User: The target is the ACT-like domain of chloroplastic biosynthetic threonine dehydratase from Cicer arietinum: EVFVEFIIPEKADLKKFLEVLSPHWNLTLYRYRNQGDLKATILMVIASFLCEIVIRKNQIDDLGYPYEIDQY

The starting minibinder has 73 residues: SEERPFRAAAAILSKLAKDSGKNHEVEIRNDRGKVTVNLRVDKRRVRLVAKPGESHLAIYLRAIRVFRRMLAN

The two are predicted to dock like this:
Amino acid sequence: EVFVEFIIPEKADLKKFLEVLSPHWNLTLYRYRNQGDLKATILMVIASFLCEIVIRKNQIDDLGYPYEIDQY
Amino acid sequence: SEERPFRAAAAILSKLAKDSGKNHEVEIRNDRGKVTVNLRVDKRRVRLVAKPGESHLAIYLRAIRVFRRMLAN
Repeated sequence: EVFVEFIIPEKADLKKFLEVLSPHWNLTLYRYRNQGDLKATILMVIASFLCEIVIRKNQIDDLGYPYEIDQY
Repeated sequence: SEERPFRAAAAILSKLAKDSGKNHEVEIRNDRGKVTVNLRVDKRRVRLVAKPGESHLAIYLRAIRVFRRMLAN
């Protein structure tokens, strides 16, 4: 499984965010949490290999939010 | 085809949480078809587990209804 965590501004367009990142990914977990007044965290768990996510890394980078990817 | 209801539920629940301005958390887990939704507003927590025979769409709609009630209080 691949874990991706983003830190996003509270006012970010979440629908657009989700539509860009996961049209073909099999999400097994999605968590949205507000950790402060101005920023939120989004955790996604994807039933996929890292190489399938790397193919779309340009799209992830174009969103411009800090993120961290881990595979277990 | 269960990916589209999952993503729609994630978007709707997150937008409700975001628009509320409250301390909150929304979590959807799909563990091999078994759907669990965890909702938190401030110190109040609700966990929804799919009932026998409940479709994914049904639990997502139920979670949205529950979350709106939580946010109204």

Where do they meet?

Reply: The binder's first strand pairs with target T28, Y30, Y32 and N34 through backbone hydrogen bonds, while binder E25 and E27 form salt bridges with target R33 and R31. Its first helix lies across target L27, Y30 and Y32. All structures and binding outcomes here are model predictions rather than measurements.

User: Round 1 changes the binder's F to Y at position 6, K to A at position 18, E to D at position 25 and R to K at position 29. What happens?

Reply: The combination is predicted to be neutral, so the start remains the running best. Binder Y6 trades packing against target L29 for a hydrogen bond to Y30's backbone, and binder A18 lacks lysine's bonds to target K11 and A12. Binder D25 pairs with target R31 instead of R33, while binder E27 loses its salt bridge. Gains and losses may cancel.

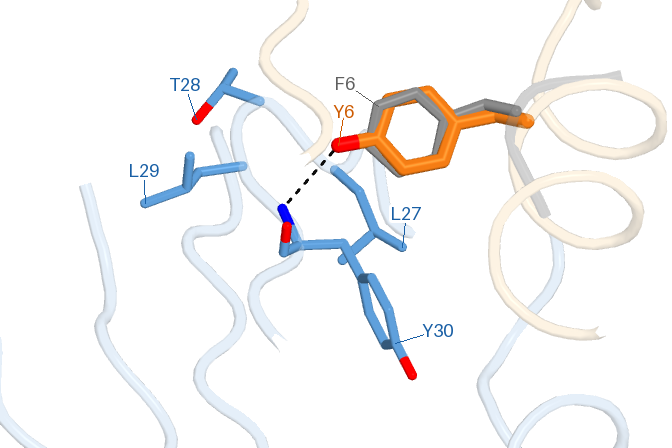
F to Y at position 6, with the old side chain gray, the new one orange and target L27 through Y30 blue. The close-ups each come from a single predicted structure, whose polar contacts are dashed; only those that persist from model to model count as bonds in the text.

User: What about G to K at position 21 with E to D at position 25?

Reply: The predicted effect is negative. Binder position 21 has no stable target contact either way, but the salt bridges to target R31 and R33 both disappear. Aspartate's shorter reach may contribute, though replacing a loop glycine could also matter.

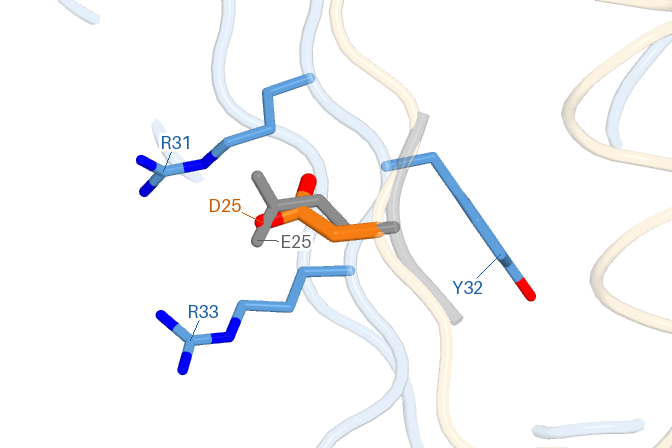
E to D at position 25, beside target R31, Y32 and R33.

User: And F to L at position 6 with S to M at position 14?

Reply: This pair is predicted to be strongly deleterious. Binder F6 rests against target L27, L29 and Y30, whereas leucine only grazes L27. Methionine reaches target L14 and L18 but gives up serine's hydrogen bond to Y30. Binder A17 also loses contact with target Y32, suggesting a less well seated helix.

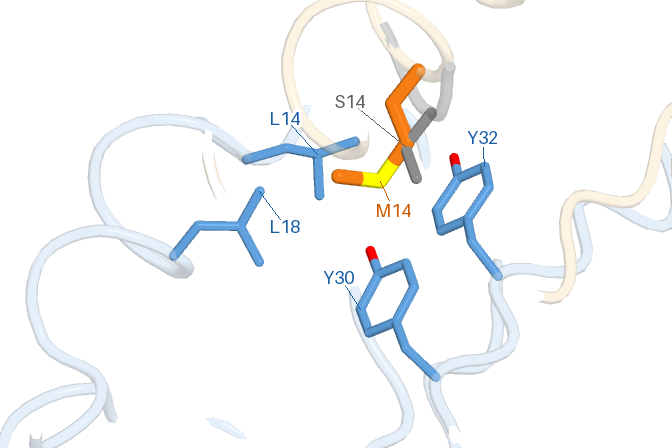
S to M at position 14, among target L14, L18, Y30 and Y32.

User: What does N to V at position 30 do in round 4?

Reply: It is predicted to be neutral. Both residues hydrogen-bond to target T28 backbone to backbone, which probably makes the side chain secondary.

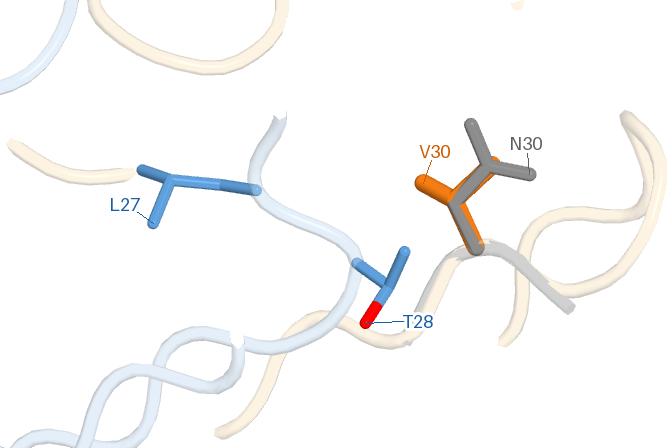
N to V at position 30, near target L27 and T28.

User: How about F to L at position 6 with S to A at position 14?

Reply: The prediction is deleterious. Leucine only brushes target L27 and Y30, and alanine keeps contact with target Y32 but has no hydroxyl to bond with Y30. Either loss could contribute.

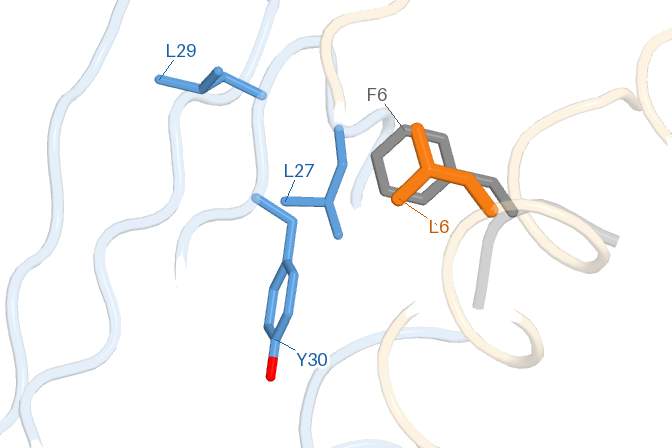
F to L at position 6, with target L27, L29 and Y30.

User: And F to L at position 6 alone?

Reply: The predicted effect is again negative, so this substitution suffices to hurt. The ring's broad contact with target L27, L29 and Y30 largely vanishes, and binder R7's new contacts with target P23 and L27 apparently cannot compensate. Round 3's larger drop suggests that methionine at position 14 adds a cost there.

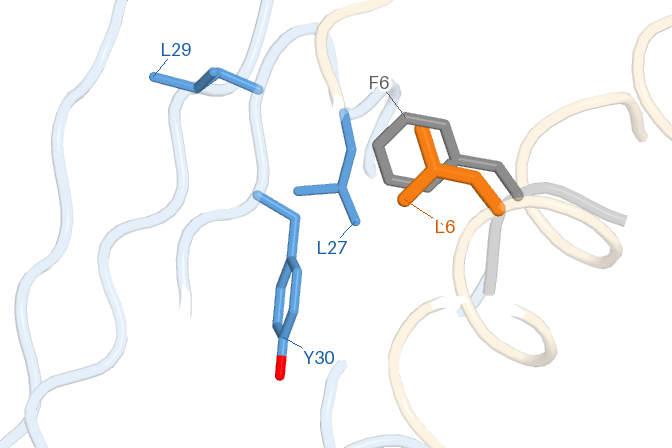
F to L at position 6, facing target L27, L29 and Y30.

User: Round 7 is R to K at position 29. How does it fare?

Reply: Neutral, by prediction, leaving the start as the running best. Both long, positively charged side chains lie against target L29.

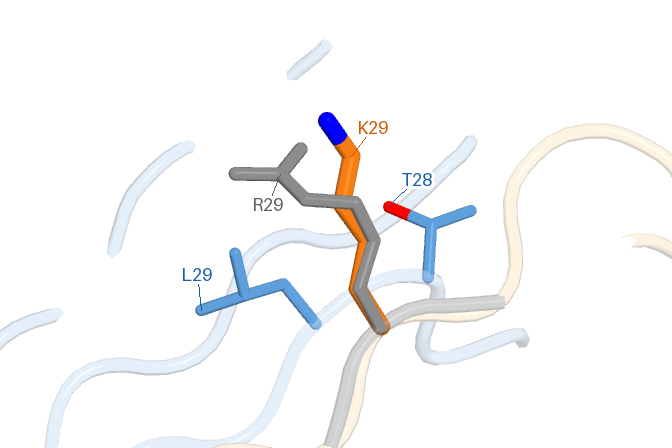
R to K at position 29, beside target T28 and L29.

User: What about K to A at position 18 alone?

Reply: This substitution is predicted to be beneficial and enters the running best. Lysine hydrogen-bonds to the backbone of target K11 and A12, while alanine merely skims target E10 and Y32. Binder H24 gains a hydrogen bond to target N34, but the contacts do not clearly explain the result. Holding a charged lysine against a loop with its own lysine may cost more than the bonds repay.

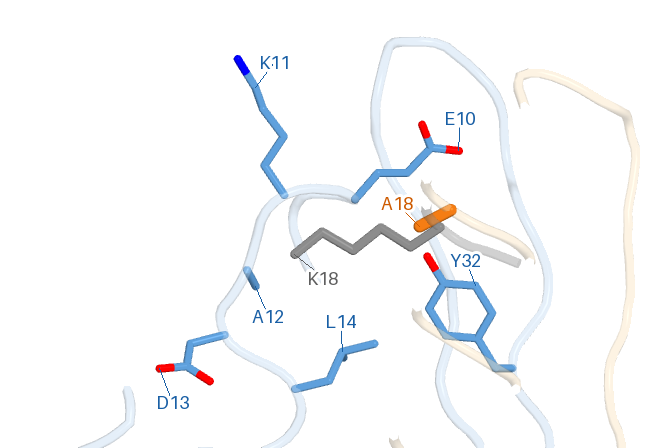
K to A at position 18, near target E10 through L14 and Y32.

User: Round 9 combines E to Q at position 3, K to Q at position 15, H to T at position 24 and N to V at position 30. What follows?

Reply: The predicted effect is slightly positive, and all four carry forward. Both glutamines turn glancing contacts into hydrogen bonds: binder Q3 with target N26 and the L27 backbone, binder Q15 with target L14's backbone. Binder T24 loses histidine's packing against target Y32 and N34, but it and binder V30 preserve the strand pairing. No single substitution can be credited.

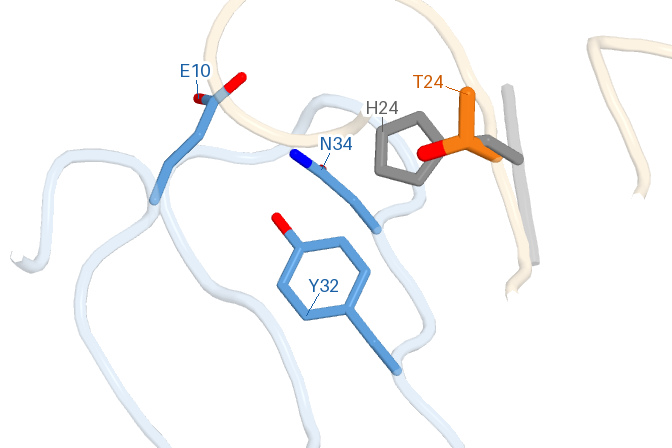
H to T at position 24, with target E10, Y32 and N34.

User: And N to P at position 23 with F to Y at position 67?

Reply: Together they are predicted to be neutral. Proline sits more loosely against target Q35 than asparagine does, and position 67, in the binder's second helix, makes no lasting target contact with either ring.

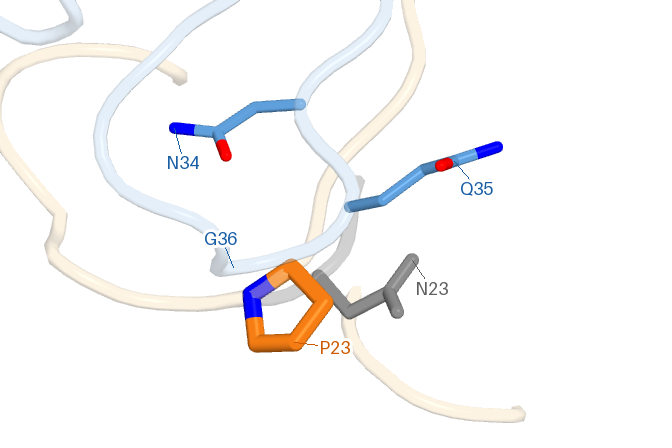
N to P at position 23, near target N34, Q35 and G36.

User: What about N to P at position 23 by itself?

Reply: The prediction is also neutral, and the running best stands. Here proline contacts target Q35 as asparagine does, so this binder loop seems to tolerate either.

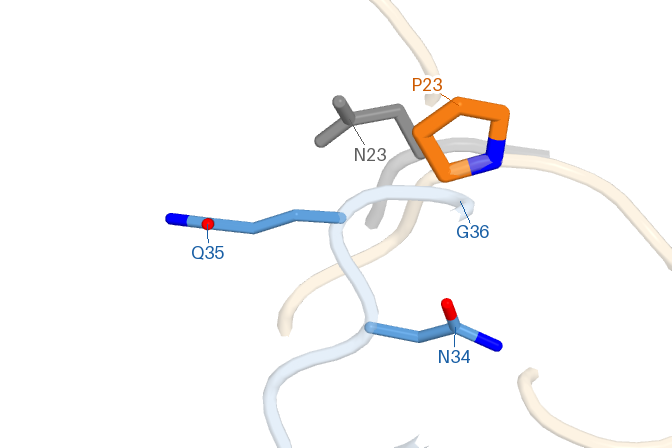
N to P at position 23, alongside target N34 through G36.

User: How do F to I at position 6 and R to Y at position 7 fare?

Reply: They are predicted to be beneficial, and both join the running best. Arginine bonds to the backbone of target S22 and W25. Tyrosine keeps the W25 bond and nestles against target L18, L21, S22, P23 and L27, a largely nonpolar patch suited to a ring. That may outweigh the loss at binder position 6, where isoleucine retains only target L27.

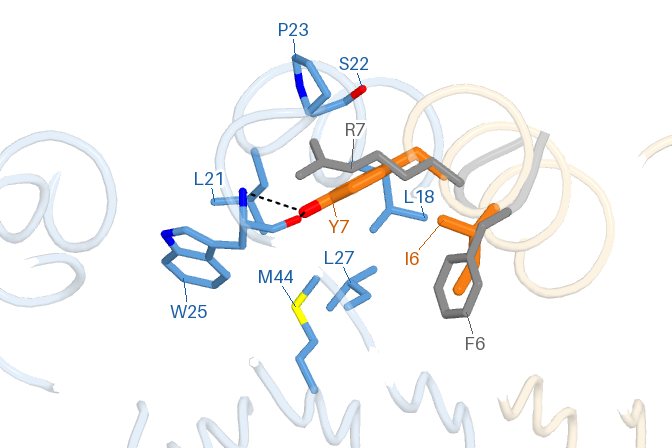
R to Y at position 7 and F to I at position 6, with target L18, L21, S22, P23, W25 and L27.

User: Round 13 has A to Q at position 18 and R to W at position 29. What is the outcome?

Reply: The predicted effect is neutral, so neither is kept. Binder Q18 fits against target E10, K11, A12 and L14 and bonds to A12's backbone, but binder Q15 loses its bond to target L14. Tryptophan, like arginine, rests on target L29. Extra contact need not improve a design.

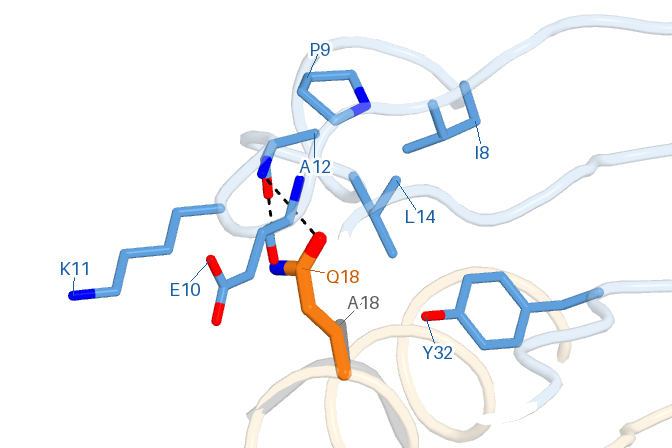
A to Q at position 18, beside target E10, K11, A12 and L14.

User: What about Y to R at position 7 with K to R at position 22?

Reply: That pair is predicted to be deleterious. Binder R7 bonds to the backbone of target S22, P23 and W25 but gives up tyrosine's packing against L18, L21 and L27. Binder position 22 only grazes target N34 either way, making the lost ring the likelier cause.

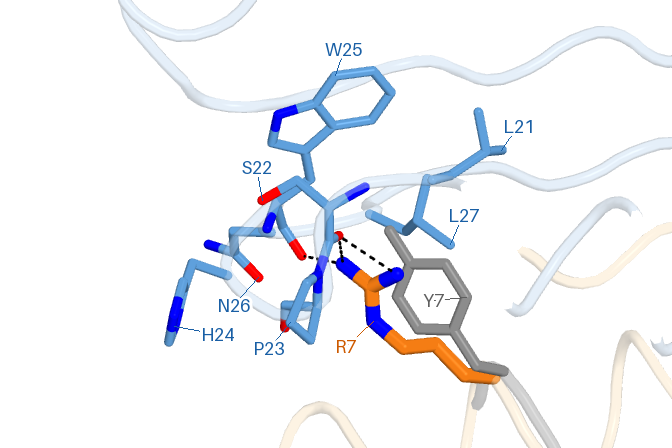
Y to R at position 7, with target L21 through L27.

User: And Y to R at position 7 with E to D at position 25?

Reply: The predicted effect is negative. Arginine again lacks tyrosine's contacts with the target leucines, and binder D25 shifts its salt bridge from target R33 to R31. Sharing this outcome with round 14 points to position 7, though neither round isolates it.

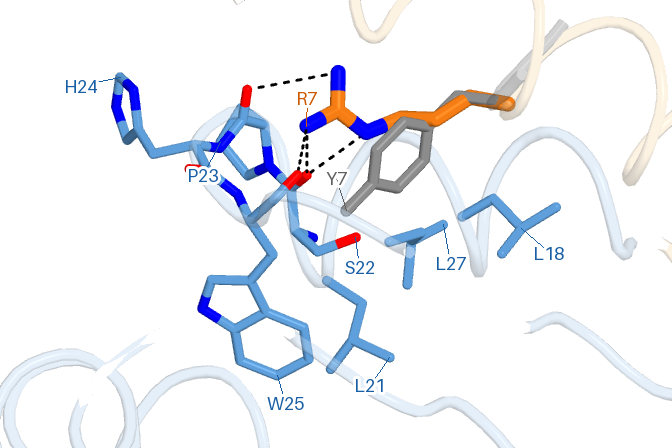
Y to R at position 7, near target L18, L21, P23, W25 and L27.

User: Which design is best overall?

Reply: The round 12 design, predicted to bind far better than the start: SEQRPIYAAAAILSQLAADSGKNTEVEIRVDRGKVTVNLRVDKRRVRLVAKPGESHLAIYLRAIRVFRRMLAN

It carries binder substitutions to Q3, I6, Y7, Q15, A18, T24 and V30, and its modelled interface is confident.

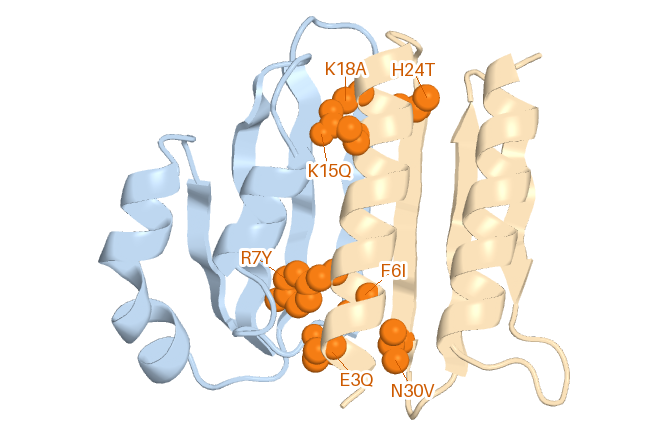
The final complex, with the target pale blue, the binder pale orange and side chains that differ from the start as orange spheres.

User: What does this target want from a binder?

Reply: The predictions favor a strand whose positions 24, 26, 28 and 30 pair with the target's backbone, with glutamates at 25 and 27 facing target R33 and R31. On the binder's helix, they favor tyrosine at 7 against the target's leucine patch, alongside isoleucine at 6. Small residues at 10, 11, 14 and 17 lie close to the target, with serine at 14 bonding to target Y30. Alanine is preferred to lysine at 18, glutamines at 3 and 15 may help slightly, and positions 23, 29 and 30 tolerate the alternatives tried.

The predictions disfavor leucine at 6 beside arginine at 7. On evidence from combined substitutions, they also argue against methionine at 14, aspartate at 25 and returning position 7 to arginine.